# Designing a minibinder against a Bacillus spore coat protein

The target is a spore coat protein from an unclassified Bacillus.

Target sequence: MVNYINKPQSSLYTILEMIREKKEVIPFCLITPNGNLFNTVSVNGRFGTVYSPVFTMKELDRESGCLVLNVLIPVDMEGCPVEIGSDLYSLLFTKDHITMNVDCLCGIIPLPPELINRYLPIPEPKCK

Starting binder: NEEEELGKKGFDLSQYFIFRSDPNDSKEDVLEKLKKSVENQKEIAEKYKKLAEKDPDYKDLLSDAKSKYKFAKELLEDFEKRNQ

Predicted starting complex, target first:
Amino acid sequence: MVNYINKPQSSLYTILEMIREKKEVIPFCLITPNGNLFNTVSVNGRFGTVYSPVFTMKELDRESGCLVLNVLIPVDMEGCPVEIGSDLYSLLFTKDHITMNVDCLCGIIPLPPELINRYLPIPEPKCK
Amino acid sequence: NEEEELGKKGFDLSQYFIFRSDPNDSKEDVLEKLKKSVENQKEIAEKYKKLAEKDPDYKDLLSDAKSKYKFAKELLEDFEKRNQ
């Protein structure tokens, strides 16, 4: 019997664990080794097909490195999906989840938690 | 500086708290990254505080900068407690 379970974990595991322990839900973007933001597709009735780089943590299994993420959609004041680098006003939850391994990541960009479900000034926003 | 004022309207990675892990980061390496992040976010929040005193269009950017600075400080403090 040998000890094969203690491969070195990146420092990102500790940061993610600390985020998990926060009382507030912290939204964030994730950085892949090529320096880009990790994006996933969200397909839902409200927005159709949208790519999003914004997540919150649903689960983290530090032993396996399994990370389960809720997908959020960045939107402007009219509730229309936007890229992070433009008129970001609010972050809206979807029902989409994605699972990945922390070892596939090399960074994190936390976003202000006040953006989560920030109230839209238009009572019935529509995206096209 | 005019370029700094133009950044108020969009996402700019230099204005965000970014943690990048490196292979074989020690606890001391992580601590230094977190300290640097706190300093950077403090400077950004101070920048937007001064701008928002003169121009209310910077008010949302100031609010965001304060949140990021608070988060960076809390993360540093939590890391220090874990490694006592």

Every structure and every effect on binding here is a computational prediction rather than a measurement.

## Trial 1: Ser21 and Asp25

We change the binder's serine 21 to aspartate and aspartate 25 to tyrosine. Both sit in a loop, where Ser21 touches target Leu12 and forms a backbone hydrogen bond with target Cys106, while Asp25 hydrogen-bonds to target Ser11.

In predicted binding, the variant badly underperforms the starting design. It has no reliable placement on the target, perhaps because larger side chains crowd this close approach.

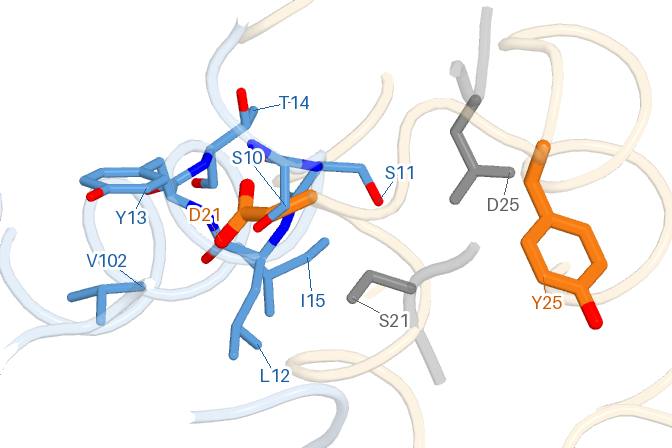
Serine 21 to aspartate and aspartate 25 to tyrosine, overlaid on the earlier pose, with old side chains gray, new ones orange and target residues, including Ser11 and Leu12, blue. Here and below, any dashes link polar atoms that lie close in one sampled model; the discussion ignores those that don't recur across predictions.

## Trial 2: Asp22 and Asp78

Next come aspartate 22 to isoleucine and aspartate 78 to serine. Asp22, in the loop, only grazes target Ser11. Asp78, on the binder's second helix, rests against target Met18, near the like charge of target Glu21.

With these mutations, predicted binding suffers greatly, and the docking becomes uncertain. Any relief of charge repulsion seems outweighed, though the contacts do not reveal by what.

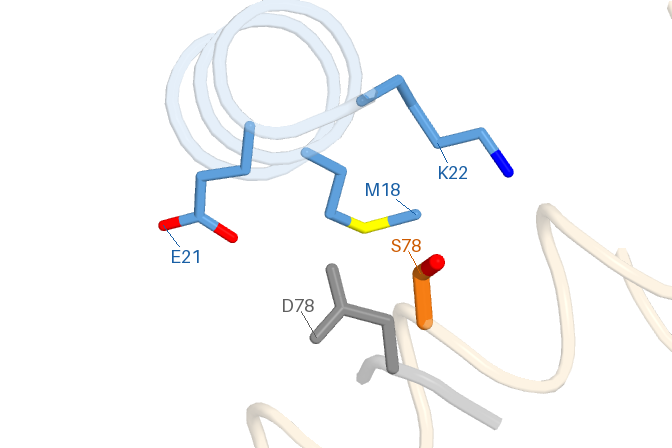
Aspartate 78 to serine, beside target Met18, Glu21 and Lys22.

## Trial 3: Asp12 and Phe17

Two loop residues change, aspartate 12 to glycine and phenylalanine 17 to serine. Asp12 has no consistent partner, and Phe17 lies against target Pro110.

Modelled binding improves, and both mutations carry forward. The binder shifts, leaving Ser17 just brushing target Ile31, Ile108 and Ile109. Binder Ile18 moves from target Ile109 to Pro110 and pairs its backbone with target Ile108. Binder Lys68 gains a hydrogen bond to the backbone of target Pro110, while binder Tyr16 loses its packing. Removing the ring may let the loop settle better, but glycine's flexibility could also contribute.

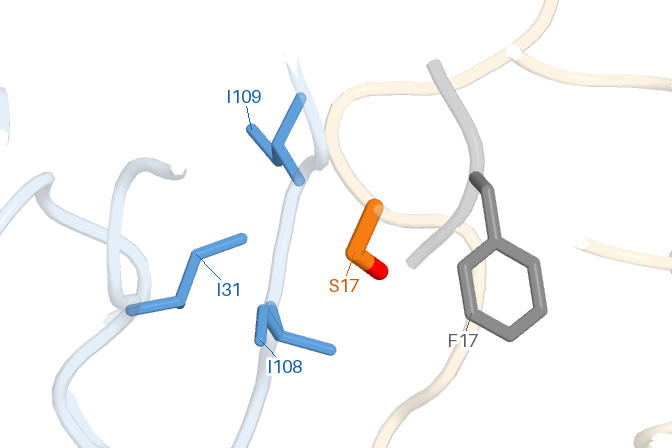
Phenylalanine 17 to serine near target Ile31, Ile108 and Ile109, with the old binder overlaid on the new pose.

## Trial 4: Ile18 and Phe19

Further along the loop, we change isoleucine 18 to phenylalanine and phenylalanine 19 to glycine. Both original residues make backbone hydrogen bonds with target Ile108. Ile18 also touches target Pro110, and Phe19 covers target Ser11, Leu12 and Ile15.

The variant is predicted to fall far short of the best design so far, and no dependable binding mode emerges. Glycine probably leaves the hydrophobic patch under Phe19 unfilled, though the two effects cannot be separated.

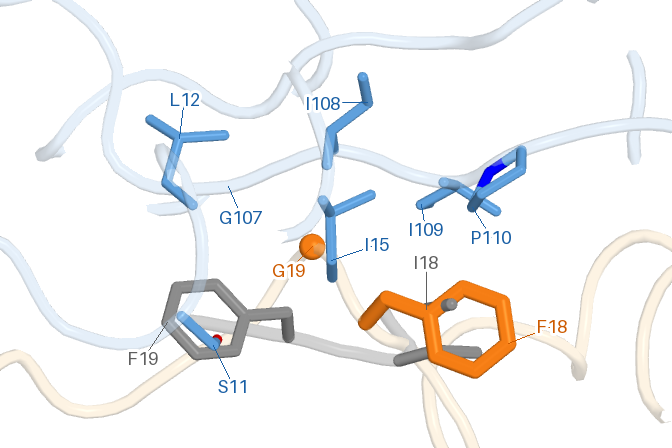
Phenylalanine 19 to glycine and isoleucine 18 to phenylalanine, among target Leu12, Ile15, Ile108 and Pro110.

## Trial 5: Lys9 and Asp22

This trial takes lysine 9 to aspartate and aspartate 22 to glycine. These loop residues make only glancing contact, with target Gly85 and Ser11 respectively.

For this pair, computed binding suffers heavily. Asp9 finds no stable partner, and Gly22 still skims target Ser11. The binder moves, bringing its Phe11 onto target Ile31, Gly35 and Asn36 but breaking the backbone bond between its Ile18 and target Ile108. The original residues may help set the loop's shape.

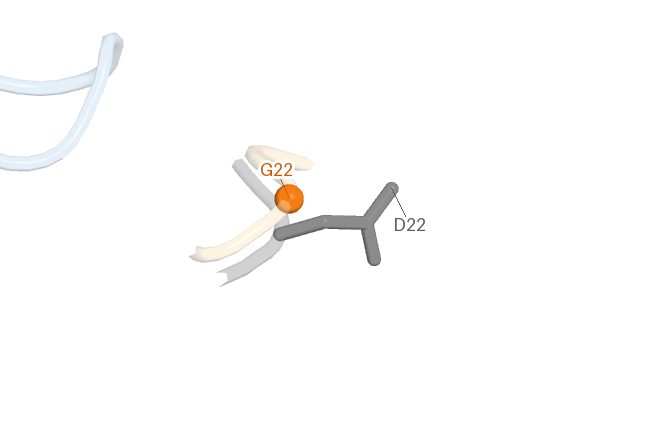
Aspartate 22 to glycine, with no target residue near enough to draw.

## Trial 6: Asp64 and Ser67

On the second helix, we change aspartate 64 to glutamate and serine 67 to asparagine. Both original side chains sit against target Pro112.

Predicted binding deteriorates sharply. In the shifted complex, Glu64 scarcely reaches target Arg118, Asn67 leans on target Glu114, and binder Lys68 loses its hydrogen bond to target Pro110. Neither new residue packs against target Pro112, which plausibly contributes to the loss.

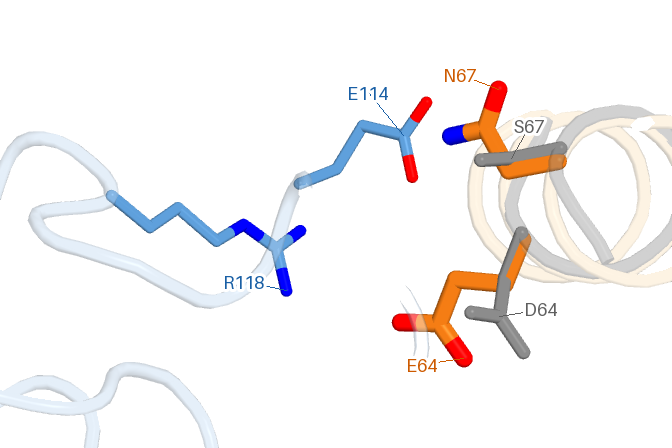
Serine 67 to asparagine and aspartate 64 to glutamate near target Glu114 and Arg118, with the old binder overlaid on the new pose.

## Trial 7: Phe19 and Lys68

Here the mutations are phenylalanine 19 to aspartate and lysine 68 to arginine. Phe19 covers target Ser11, Leu12 and Ile15, while Lys68, on the second helix, lies along target Pro110 and bonds to its backbone.

The variant's modelled binding greatly underperforms the best design so far, and its position on the target is unresolved. Burying a carboxylate against leucine and isoleucine is the likely cost, although arginine may add to it.

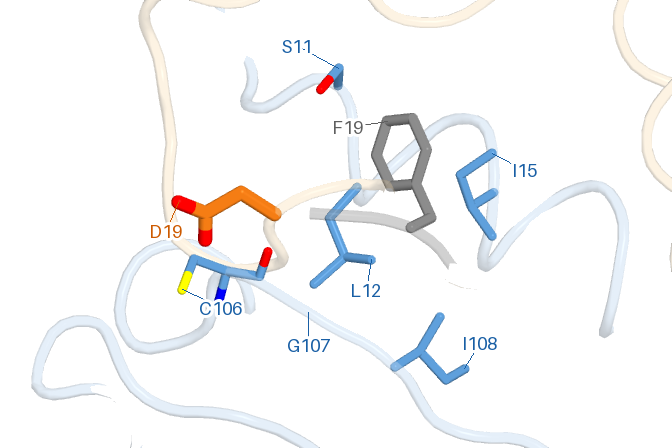
Phenylalanine 19 to aspartate, overlaid on the earlier pose beside target Ser11, Leu12, Ile15 and Ile108.

## Trial 8: Ser17 and Ser21

We return serine 17 to phenylalanine and change serine 21 to tryptophan. Ser17 lightly touches target Ile31, Ile108 and Ile109, and Ser21 now hydrogen-bonds to target Ser10 and the backbone of target Cys106.

Here binding is expected to suffer severely, and no convincing complex forms. Since the starting design accommodates Phe17, suspicion falls on tryptophan, whose bulk could hold the two backbones apart.

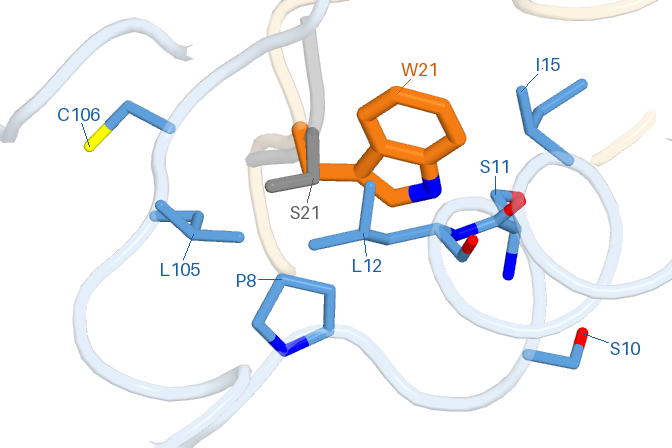
Serine 21 to tryptophan, among target Ser10, Leu12, Leu105 and Cys106.

## Trial 9: Phe19 and Ser21

This pair is phenylalanine 19 to methionine and serine 21 to isoleucine. Phe19 sits on target Leu12 and Ile15, and Ser21 bonds to target Ser10 and Cys106.

Computed binding deteriorates steeply, leaving no trustworthy pose to inspect. Hydrophobicity alone appears insufficient: methionine lacks the flat, rigid ring, and isoleucine puts a branched group in place of a small hydroxyl.

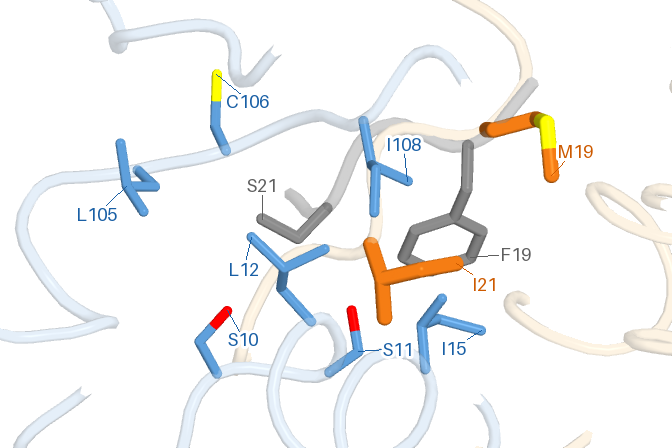
Serine 21 to isoleucine and phenylalanine 19 to methionine, overlaid on the earlier pose near target Ser10, Leu12, Ile15 and Cys106.

## Trial 10: Asp22 and Leu75

Now we take aspartate 22 to tyrosine and leucine 75 to valine. Asp22 grazes target Ser11, and Leu75, on the second helix, meets target Met18.

By prediction, this variant trails far behind the best design so far. Tyr22 reaches target Cys106 and Val75 touches target Ile15 and Met18, but the binder shifts. Its Ile18 loses the backbone bond to target Ile108, and its Phe19 leaves target Leu12. The new contacts apparently cannot repay the disturbance to the loop.

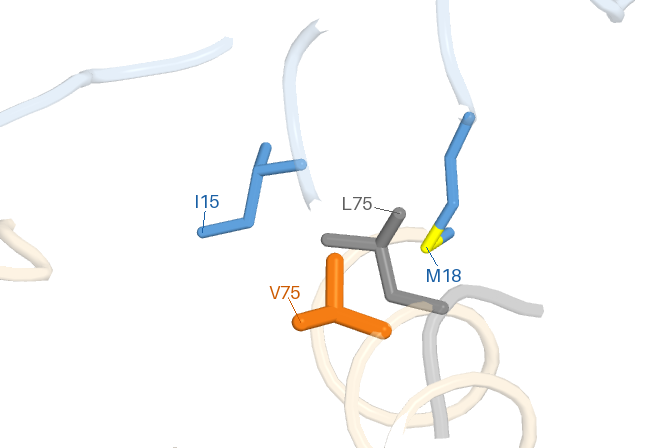
Leucine 75 to valine, beside target Ile15 and Met18.

## Trial 11: Lys8 and Phe19

We change lysine 8 to glutamate and phenylalanine 19 to tyrosine. Lys8, in the loop, has no lasting target contact, while Phe19 occupies its patch on target Ser11, Leu12 and Ile15.

With these changes, modelled binding suffers greatly. Glu8 remains unengaged. Tyr19 hydrogen-bonds to target Ser11 and still touches target Ile15, but loses target Leu12 and the backbone bond to target Ile108. Accommodating the hydroxyl may pull the residue out of register, though the charge reversal could matter too.

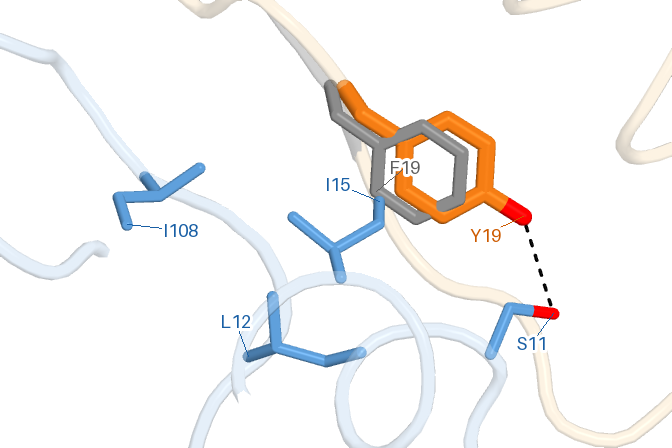
Phenylalanine 19 to tyrosine, with target Ser11, Leu12, Ile15 and Ile108.

## Trial 12: Asp64 and Ala72

Back on the second helix, we take aspartate 64 to phenylalanine and alanine 72 to tryptophan. Asp64 touches target Pro112, and Ala72 makes no regular contact.

Predicted binding improves, and both mutations are kept. Phe64 spreads over target Pro112, Glu114 and Leu115, and Trp72 reaches target Pro110. Binder Tyr16 gains target Leu111 and Pro112, while binder Ile18 returns to target Ile109 and gives up its backbone bond, which is evidently dispensable. Aromatic rings suit proline surfaces, so either mutation could be helping.

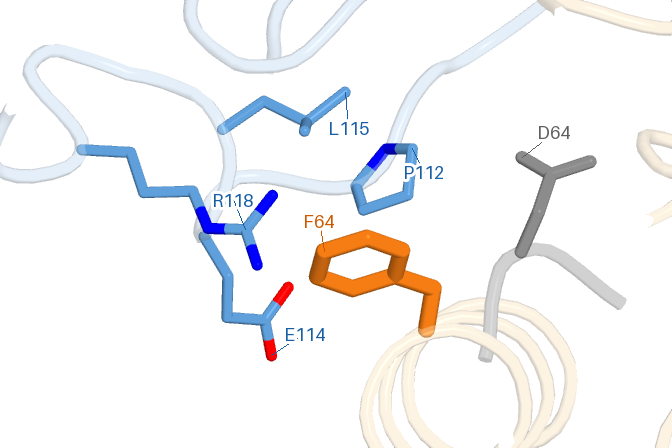
Aspartate 64 to phenylalanine, among target Pro112, Glu114, Leu115 and Arg118.

## Trial 13: Asp60 and Trp72

On the same helix, we change aspartate 60 to threonine and tryptophan 72 to phenylalanine. Asp60 forms a salt bridge with target Arg118, and Trp72 rests on target Pro110.

The variant's computed binding severely underperforms the best design so far. Phe72 keeps the proline contact, but Thr60 hardly reaches the arginine, and binder Phe19 slips off target Leu12. The missing salt bridge and the smaller ring are both plausible causes.

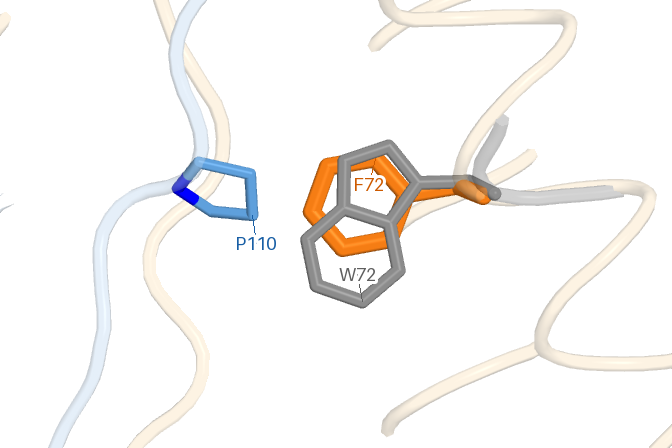
Tryptophan 72 to phenylalanine, beside target Pro110.

## Trial 14: Asp78 and Phe79

Toward the helix's end, we take aspartate 78 to tyrosine and phenylalanine 79 to leucine. Asp78 touches target Met18 near Glu21, and Phe79 spans target Thr14 and Met18.

On this occasion, predicted binding suffers. Tyr78 contacts target Thr14 and Met18 and hydrogen-bonds to target Glu21, but Leu79 retains only the threonine. Binder Tyr16 and Phe19 also lose contacts, so the local gain may be outweighed by poorer seating elsewhere.

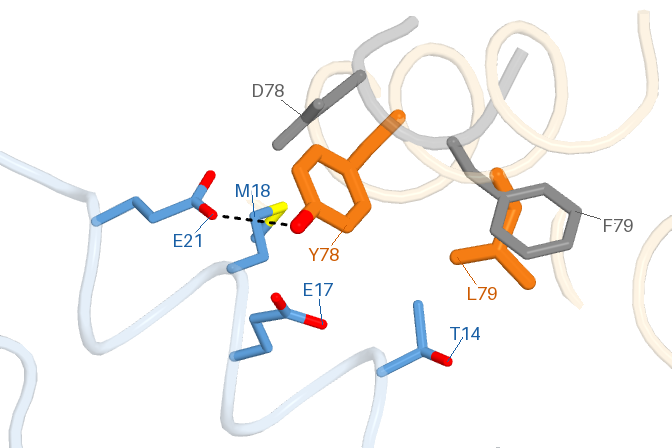
Aspartate 78 to tyrosine and phenylalanine 79 to leucine, facing target Thr14, Glu17, Met18 and Glu21.

## Trial 15: Ile18 and Trp72

Next are isoleucine 18 to methionine and tryptophan 72 to leucine. The original residues lie against target Ile109 and Pro110 respectively.

Modelled binding deteriorates drastically. The binder's new Met18 touches target Ile31 as well as Ile109, but Leu72 no longer holds any steady contact. Leucine is probably too short to reach the proline, although the loop also loses hydrogen bonds to target Cys106 and Ser11.

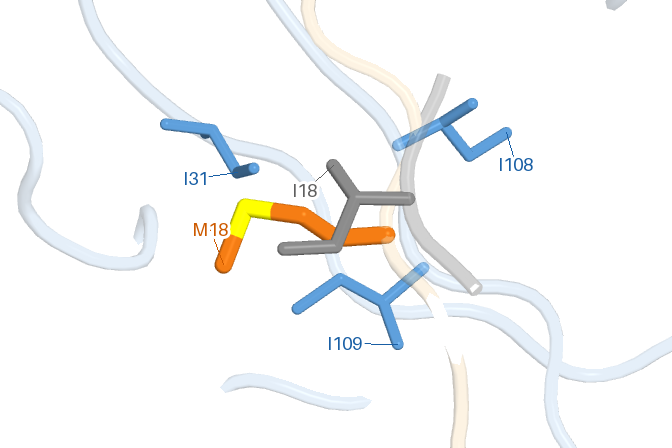
Isoleucine 18 to methionine, near target Ile31, Ile108 and Ile109.

## Trial 16: Phe64 and Lys68

We change phenylalanine 64 to lysine and lysine 68 to leucine. Phe64 covers target Pro112, Glu114 and Leu115. Lys68 lies across target Leu111 and Pro112, bonding to the former's backbone.

The variant is predicted to outperform the best design so far, and both mutations carry forward. Lys64 still touches target Pro112 and Leu115 and adds a hydrogen bond to the backbone of target Leu88, despite the nearby positive charge of target Arg118. Leu68 preserves its predecessor's packing, and binder Tyr16 gains a bond to the backbone of target Ile84. Leucine may suit this nonpolar patch better, while lysine's long chain offers both packing and a polar tip at 64.

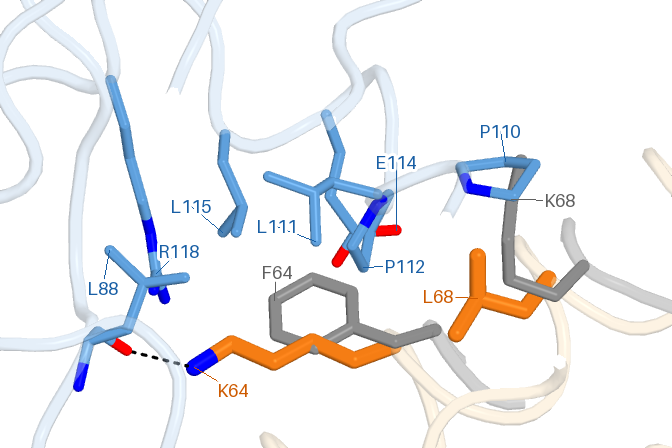
Phenylalanine 64 to lysine and lysine 68 to leucine, with target Leu88, Leu111, Pro112, Leu115 and Arg118.

## Trial 17: Ile18 and Asp25

In the loop, we take isoleucine 18 to tyrosine and aspartate 25 to glutamine. Ile18 touches target Ile31 and Ile109, and Asp25 hydrogen-bonds to target Ser11.

For this pair, computed binding is essentially unaffected, and neither mutation is kept. Tyr18 covers the same isoleucines and Gln25 preserves the hydrogen bond, suggesting some freedom at both positions provided those interactions survive.

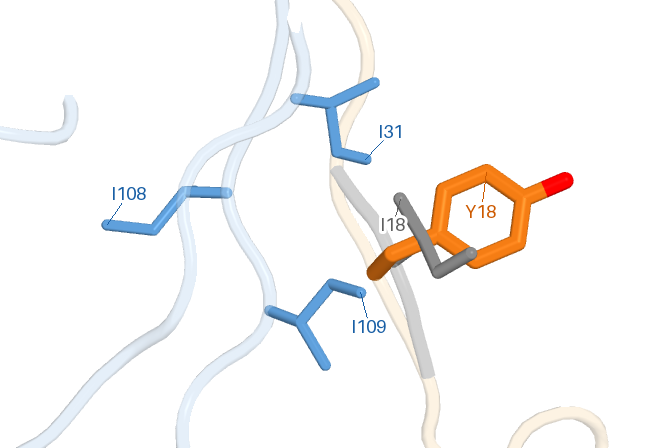
Isoleucine 18 to tyrosine, beside target Ile31, Ile108 and Ile109.

## Trial 18: Phe71 and Trp72

On the second helix, we change phenylalanine 71 to tyrosine and tryptophan 72 to isoleucine. Phe71 nestles among target Ile19, Lys22, Ile26 and Pro110, sharing the proline with Trp72.

Predicted binding deteriorates greatly. Tyr71 loses target Ile19 and Lys22, and Ile72 only skims target Pro110. The hydroxyl may fit this largely nonpolar site poorly, but shrinking residue 72 could again explain much of the loss.

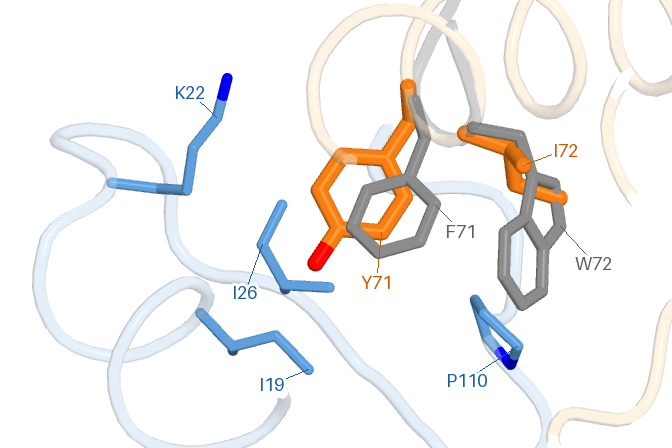
Phenylalanine 71 to tyrosine and tryptophan 72 to isoleucine, among target Ile19, Lys22, Ile26 and Pro110.

## What this target wants from a binder

The best design overall comes from trial 16 and is predicted to bind far better than the start. It differs by Gly12, Ser17, Lys64, Leu68 and Trp72.

Final binder: NEEEELGKKGFGLSQYSIFRSDPNDSKEDVLEKLKKSVENQKEIAEKYKKLAEKDPDYKDLLSKAKSLYKFWKELLEDFEKRNQ

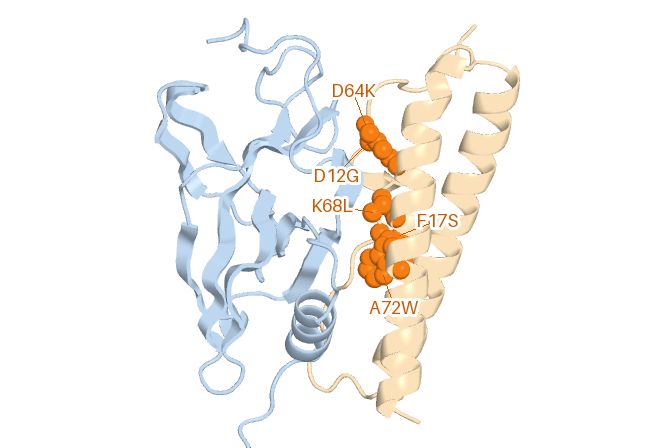
The final complex, with the target pale blue, the binder pale orange and side chains that differ from the start as orange spheres.

The predictions favor a binder loop that pairs its backbone with target Cys106 and Ile108, using a small serine at 21 and a phenylalanine at 19 that also covers target Leu12 and Ile15. Position 18 accepts isoleucine or tyrosine, and position 25 accepts aspartate or glutamine as a partner for target Ser11.

Along the second helix, they favor covering the target from Pro110 to Leu115 with a long Lys64, a nonpolar Leu68 and a large aromatic Trp72. Binder Phe71, Leu75 and Phe79 supply hydrophobic packing against the target helix bearing Ile15, Met18 and Ile19, while binder Asp60 and Glu74 form salt bridges with target Arg118 and Lys22.

They disfavor replacing binder Phe19, enlarging Ser21 or shrinking Trp72. Every variant replacing binder Asp22 also fares much worse, which its slight contact does not explain. Because all mutations come in pairs, these preferences for single positions remain inferences.